Changing a nanobody one residue at a time against a NIPSNAP protein

The target is a NIPSNAP domain-containing protein, or possibly one domain of it, from unclassified Candidatus Bathyarchaeota.

Target sequence: MIYLVIIEKLTPQGRKDFKKVLEWQKRFDEWLMSHGATWKSVRHFVAEVGEPAYETWLEYPNYTAIDEDEERSKKFAQDPEFLELISPMGEWFQRVNSRIVKEI

Starting nanobody, numbered sequentially along the chain: QVQLQESGGGLVQPGGSLRLSCAASGSNFKILASGWYRQVPGKERELVATISSDDNTKFADSARGRFTISRGNAKNTVYLQMNNLKPEDTAVYYCWSVFWDGFPSRTWGQGTQVTVSS

Computed backbone of the complex, before any changes:
């Protein structure tokens, strides 16, 4: 199994709106699942201590599944429903980094 | 991190034309789609036009036939050509991009004002 890890910080607005962020995150995950997401699972974490972070962990069976997810994302990247769904992301999150890790 | 910068807005008379530009900068990402939305203060934003990484274009009904969207040769700049402008096209225009670094995400610029009045 490999994991794609997305590290973000909540902006001041994202922290103020945190209940809305959680509701949105549920809708976003469900939308991706209904539109052919190839990850086996998704989990979201907030840092309790240490560096502030909002983390997303996507479990994939292999690199081909990640490539397929990119290709599927290209198909809906112009979809008005998708564009409306992701519209608050820039207001709530600041992308810090991403990485792919392997369980050892 | 992807950053977008709009330019080309301004004041024009009805029937006039403007060309908006959106320059993307940053590293470690792929652009899946780009486009424009517009917003009049106090109203919901409207999706105006989109262009995919494969140059497939889509338009809102209000823009179809009057606006075109294109990419620059280096594909890091997106243009919105607006012709036969009407007062109802007055809005702040924001460019946006959907980018991929393992996860589809959206970013947008600061906006550029378009004002159509005599």
């Amino acid at each position: 199994m490999i994991y794609l890890v997305i590290i973000e910080k909540l902006t001041p607005q994202g922290r103020k709106d945190f209940k809305k962020v959680l509701e949105w995150q549920k809708r976003f995950d469900e939308w991706l699942m209904s539109h052919g997401a190839t990850w086996k699972s998704v989990r979201h974490f907030v840092a309790e201590v240490g560096e502030p972070a909002y983390e997303t962990w996507l479990e994939y069976p292999n690199y081909t599944a990640i490539d397929e997810d990119e290709e599927r994302s290209k198909k809906f990247a112009q979809d008005p429903e998708f564009l409306e769904l992701i519209s608050p992301m820039g207001e709530w999150f600041q992308r810090v980094n991403s990485r792919i890790v392997k369980e050892i | 991190q992807v950053q977008l910068q709009e330019s080309g807005g301004g004041l024009v008379q009805p029937g006039g034309s403007l060309r908006l530009s959106c320059a993307a900068s940053g590293s470690n990402f792929k652009i899946l789609a780009s486009g424009w939305y517009r917003q009049v203060p106090g109203k919901e934003r409207e999706l105006v036009a989109t262009i995919s990484s494969d140059d497939n274009t889509k338009f809102a009904d209000s823009a179809r036939g009057r606006f075109t969207i294109s990419r620059g040769n280096a594909k890091n700049t997106v243009y919105l050509q607006m012709n036969n402008l009407k007062p109802e096209d007055t809005a702040v225009y924001y460019c946006w991009s959907v980018f991929w670094d393992g996860f589809p995400s959206r970013t947008w610029g600061q906006g550029t004002q378009v004002t159509v009045s005599s």

Every structure and every effect on binding described here is predicted by computer, not measured.

What does I51V do in the nanobody's CDR2? The mutant ranks about level with the starting design, which remains the baseline. Isoleucine only grazes the target's Q78, and so does valine, so the missing methyl group seems to matter little.

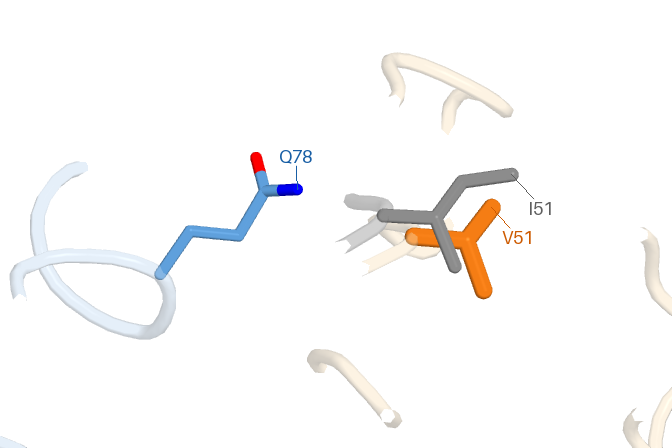
I51V beside the target's Q78, with the old side chain in gray, the new one in orange and target residues in blue. Throughout, dashed lines are the polar contacts of just the one model drawn; some don't hold up in repeat predictions, and the text doesn't count them.

How does L32Q fare in CDR1? It ranks lower. The binder's leucine rests against the target's S73 and K74, while glutamine keeps only K74, and the binder's W100 loses its hydrogen bond to the target's E70. A polar amide is probably a poorer fit for this stretch of helix.

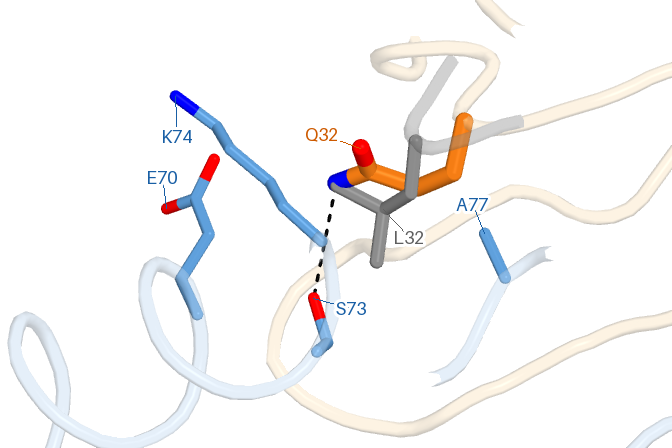
L32Q with the target's E70, S73, K74 and A77.

What about P104W, in CDR3? This is a predicted loss. Proline touches the target's F82, while tryptophan also reaches F28, S73, F76 and A77 and makes a backbone hydrogen bond to R95. However, the binder's W100 and S105 lose their hydrogen bonds to the target's E70 and R95. Swapping a compact, rigid residue for a bulky one may unsettle the loop.

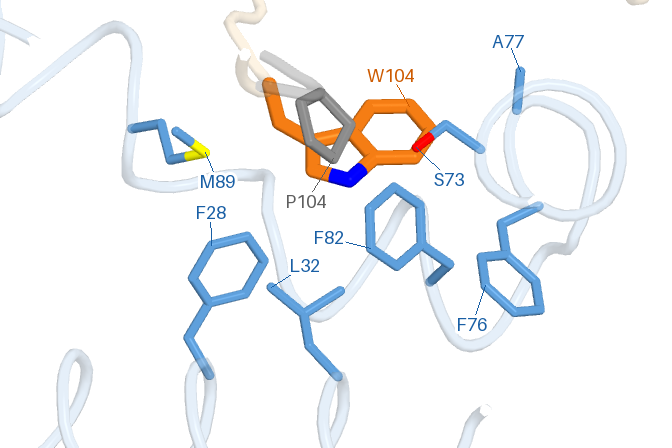
P104W among target residues including F28, S73, F76, A77 and F82.

What happens with R106V, further along CDR3? The mutant ranks higher and becomes the baseline. Arginine lies against the target's L83, I86 and S87 and hydrogen-bonds to the L83 backbone. Valine keeps just I86 and S87. Despite the lost contacts, this largely nonpolar patch may suit a hydrophobic side chain better than a long, charged one.

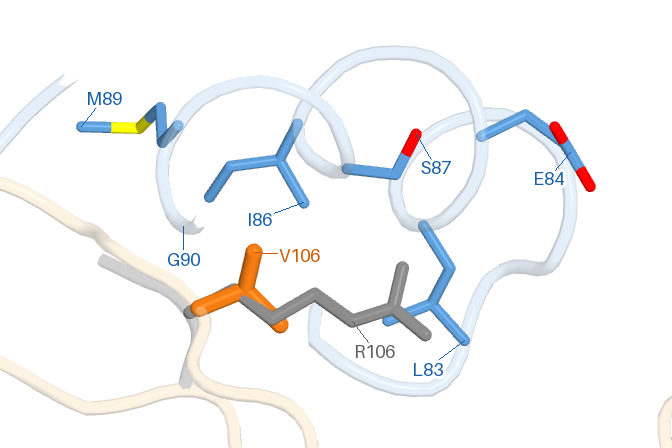
R106V with target residues including L83, I86, S87 and G90.

With V106 in place, what is the effect of S105G? The ranking hardly moves, and serine stays. In this baseline it sits against the target's M89, whereas glycine merely brushes I86, M89 and R95. The serine side chain appears to contribute little.

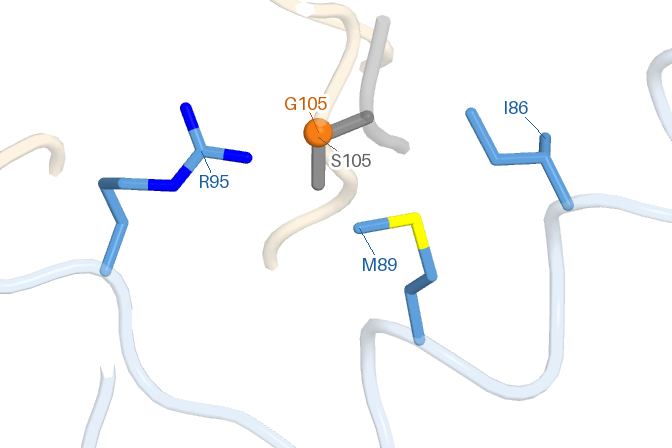
S105G near the target's I86, M89 and R95.

How does the CDR3 substitution D101H turn out? It brings a large predicted loss. Aspartate forms a salt bridge with R95, on a strand of the target. Histidine has no negative charge to offer and makes only glancing contact with the target's I6, R95 and S98. The broken ion pair is the likely cause.

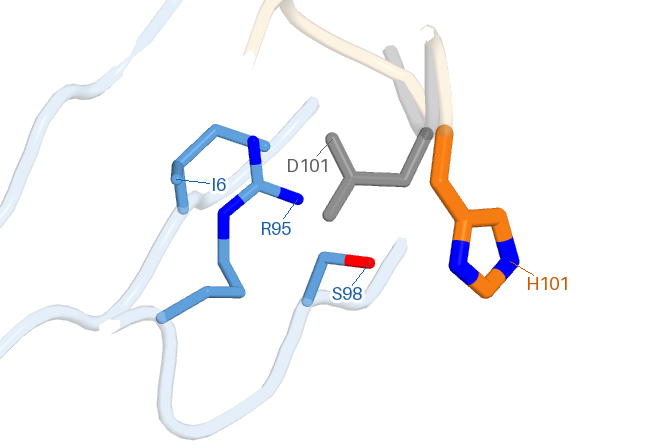
D101H with the target's I6, R95 and S98.

What does S52R do in CDR2? It ranks below the baseline. Serine and arginine both lie against the target's Q78, so the contacts do not explain the drop. There may simply be too little room for a long side chain.

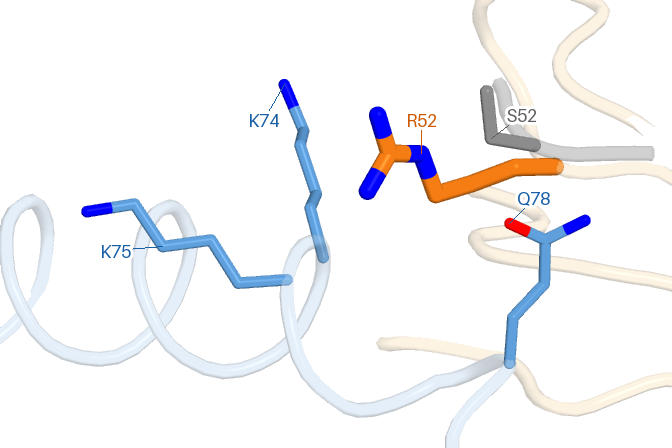
S52R with the target's K74, K75 and Q78.

Back in CDR1, how does L32F compare? The result is a predicted loss. Phenylalanine keeps leucine's contact with the target's S73 but trades K74 for F76 and A77, and the binder's K30 stops packing against the target's E70. Taken with the glutamine result, this suggests that leucine's shape matters as well as its hydrophobicity.

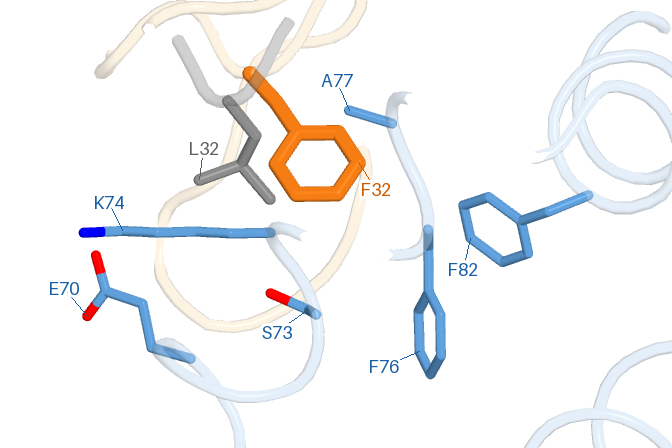
L32F with target residues including S73, K74, F76 and A77.

And S52M? This mutant ranks far lower. Methionine extends serine's contact with the target's Q78 to P80 and L83. Meanwhile the binder's K30 loses its salt bridge to the target's E70 and ends up near the like-charged K74. The larger side chain seems to shift the nanobody at CDR1's expense.

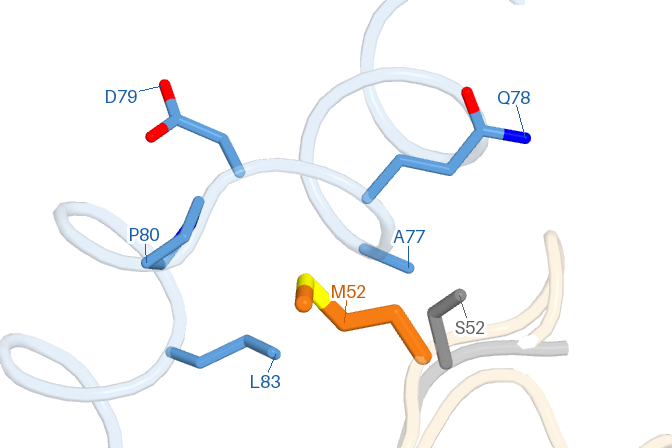
S52M with target residues including Q78, P80 and L83, the old binder overlaid on the new pose.

What comes of D101F? It falls well below the baseline. Phenylalanine leans on the target's S98 but cannot replace aspartate's salt bridge to R95. The binder's W100 picks up the target's F76 and F82, yet this apparently does not make up for the missing charge.

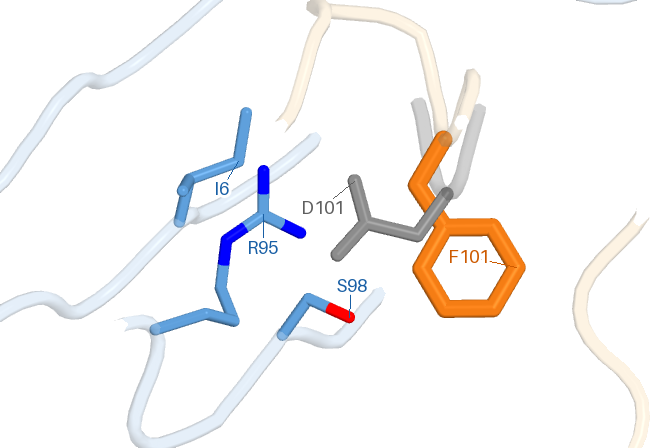
D101F with the target's I6, R95 and S98.

What does F103Y change in CDR3? It gives a predicted gain and is carried forward. Phenylalanine sits in a hydrophobic pocket formed by the target's I6, F28, L32 and L58. Tyrosine keeps all but L32, adds T56 and M89, and hydrogen-bonds to Q25. The benefit plausibly comes from preserving the aromatic packing while bringing a hydroxyl within reach of polar groups.

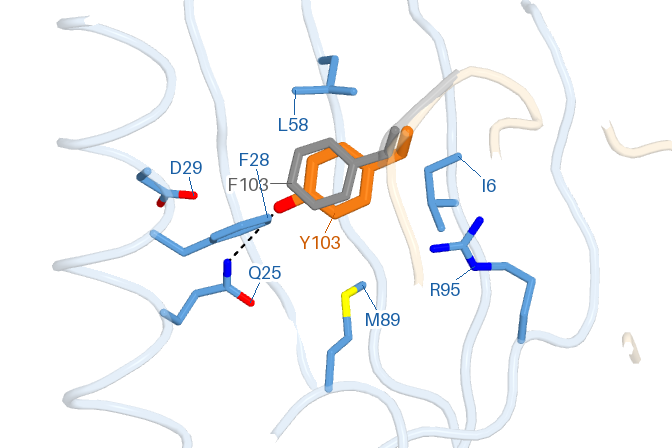
F103Y among target residues including I6, Q25, F28, L58 and M89.

Next to the new tyrosine, how does P104K do? The predicted loss is large. Proline now nestles against the target's F28 and F82, but the lysine mutant yields no reliable pose, so its contacts are unknown. A flexible, charged residue is probably a poor substitute for a rigid one beside these aromatic rings.

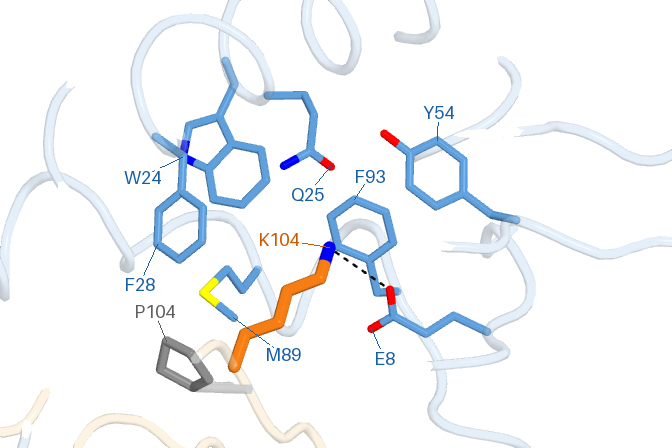
P104K with target residues including W24, Q25, F28 and M89.

What about V98Y, earlier in CDR3? It ranks about the same, so valine stays. Valine touches the target's F82, and tyrosine adds A77, I86 and a hydrogen bond to the S73 backbone. The binder's K30, however, loses its salt bridge to the target's E70. The gains and losses may roughly cancel.

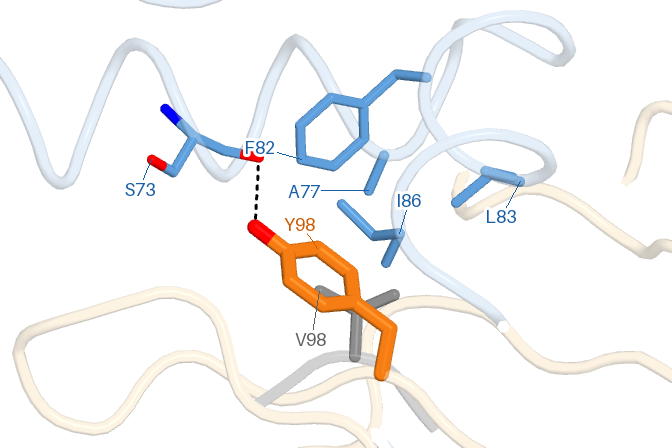
V98Y with the target's S73, A77, F82, L83 and I86.

Where does D101I land? Far below the baseline. Aspartate makes the salt bridge to the target's R95 and a backbone hydrogen bond to S98, while isoleucine only rests against I6. Histidine, phenylalanine and isoleucine differ in shape and polarity but all lack a negative charge, which points to that charge as the key feature.

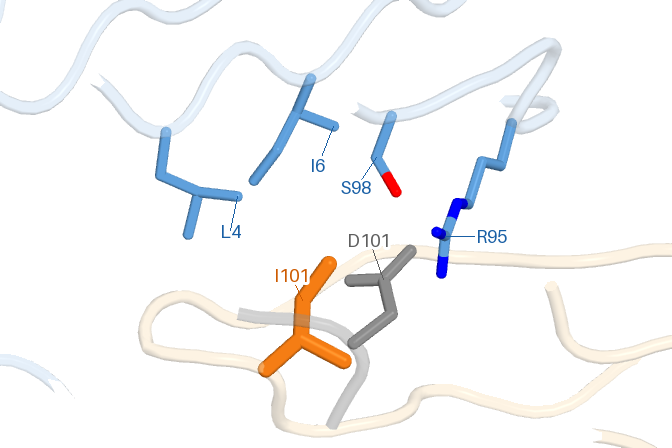
D101I with the target's L4, I6, R95 and S98.

What follows from V106F? The mutant ranks higher and takes over as the baseline. Phenylalanine keeps valine's contacts with the target's I86 and S87 and adds a backbone-to-backbone hydrogen bond with G90, which the binder's W108 now touches too. The larger nonpolar group may seat the end of CDR3 better on this helix. The gain comes even though the binder's Y103 loses its hydrogen bond to the target's Q25.

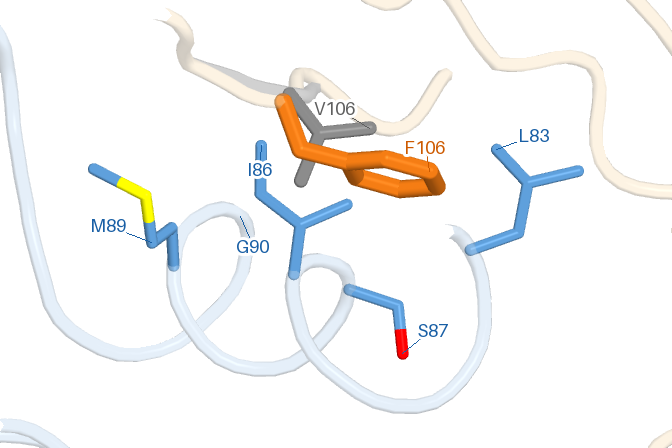
V106F with target residues including I86, S87 and G90.

How does T50E behave in CDR2? It is a large predicted loss. Threonine both packs against and hydrogen-bonds to the target's Q78, whereas glutamate does neither and only skims L83. The binder's L47 also loses the target's P80 and L83. A longer, charged side chain seems ill suited to the edge of this nonpolar patch.

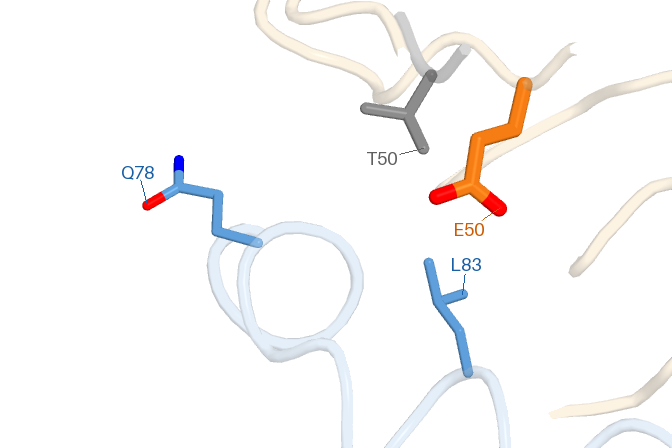
T50E with the target's Q78 and L83.

What is the effect of V98K? The ranking drops sharply. Valine's contact is with the target's F82, and with lysine no trustworthy complex emerges. Since the much larger tyrosine is tolerated, the likelier problem is placing a charge against a hydrophobic surface.

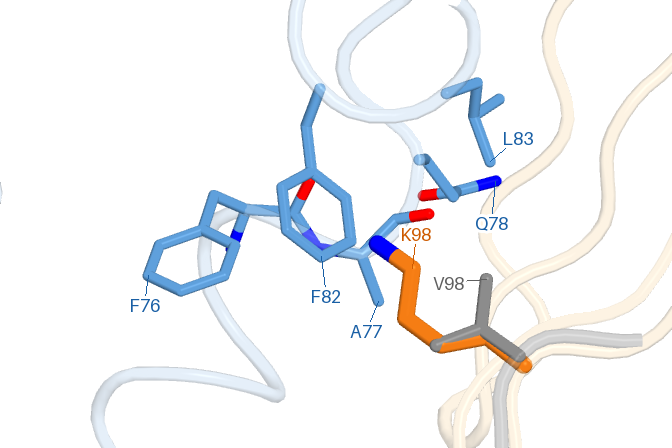
V98K overlaid on the earlier design's pose, with target residues including A77, F82 and L83.

And what of S52E? It ranks far lower. Glutamate keeps serine's contact with the target's Q78 and adds A77, but the binder's A33 loses A77, and its L47 loses P80 and L83. Positive, neutral and negative replacements all rank lower here, so size is the most plausible common cause.

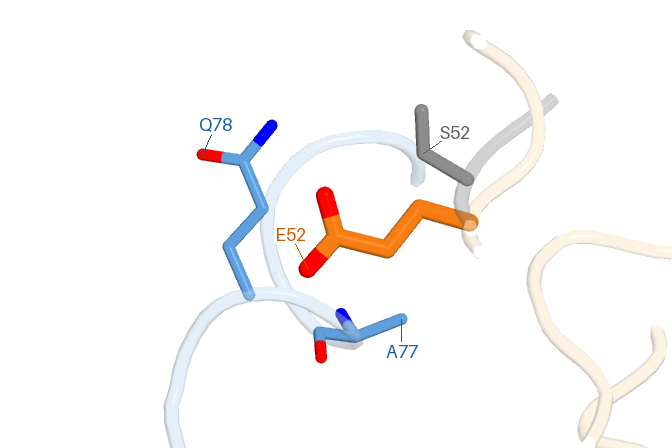
S52E with the target's A77 and Q78.

How does L32P do in CDR1? It produces a large predicted loss. Leucine's packing against the target's S73 and K74 disappears, with proline making no lasting contact, and the binder's K30 loses its salt bridge to the target's E70. Proline is shorter and may also distort the loop's backbone.

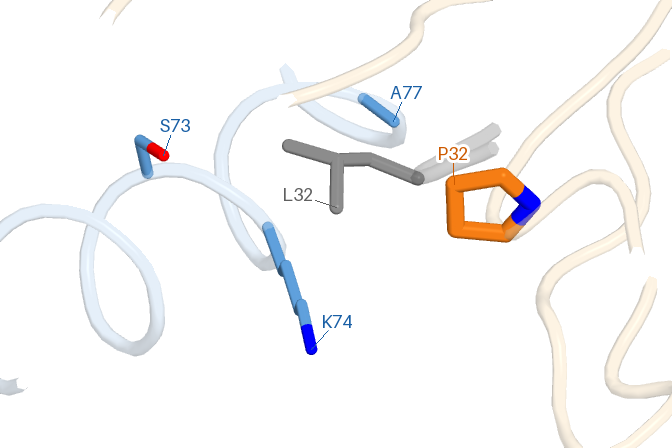
L32P with the target's S73, K74 and A77.

The best design overall carries F103Y and R106F, the latter reached by way of valine. It ranks far higher than the starting nanobody, and its interface is predicted with confidence.

Final sequence: QVQLQESGGGLVQPGGSLRLSCAASGSNFKILASGWYRQVPGKERELVATISSDDNTKFADSARGRFTISRGNAKNTVYLQMNNLKPEDTAVYYCWSVFWDGYPSFTWGQGTQVTVSS

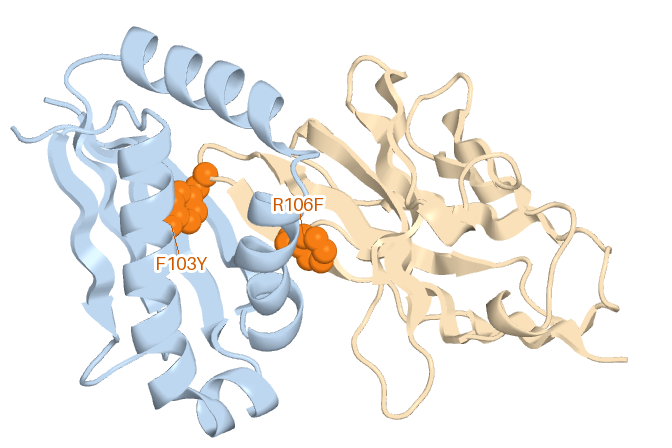
The final complex, with the target in pale blue, the binder in pale orange and the side chains that differ from the start as orange spheres.

So what does this target want from a binder? In CDR3, the predictions favor aspartate at 101 to pair with the target's R95, and tyrosine at 103 in the pocket lined by the target's I6, F28, T56 and L58. They favor proline at 104 and a hydrophobic residue at 106, with phenylalanine the best of those tried against the target's I86 and S87. Position 98 accepts valine or tyrosine beside the target's F82.

In CDR1 and CDR2, they favor leucine at 32 against the target's S73 and K74, and the small threonine and serine at 50 and 52 around its Q78. The binder's K30, L47, W96, W100 and W108 also contact the target in the final model, though none is substituted here. Positions 51 and 105 tolerate the small trims tried.

The predictions argue against removing the charge at 101, enlarging 52, or putting lysine at 98 or 104 or glutamate at 50. They also counsel against chasing extra contacts, since a bigger side chain that touches more of the target often costs its neighbors their own interactions.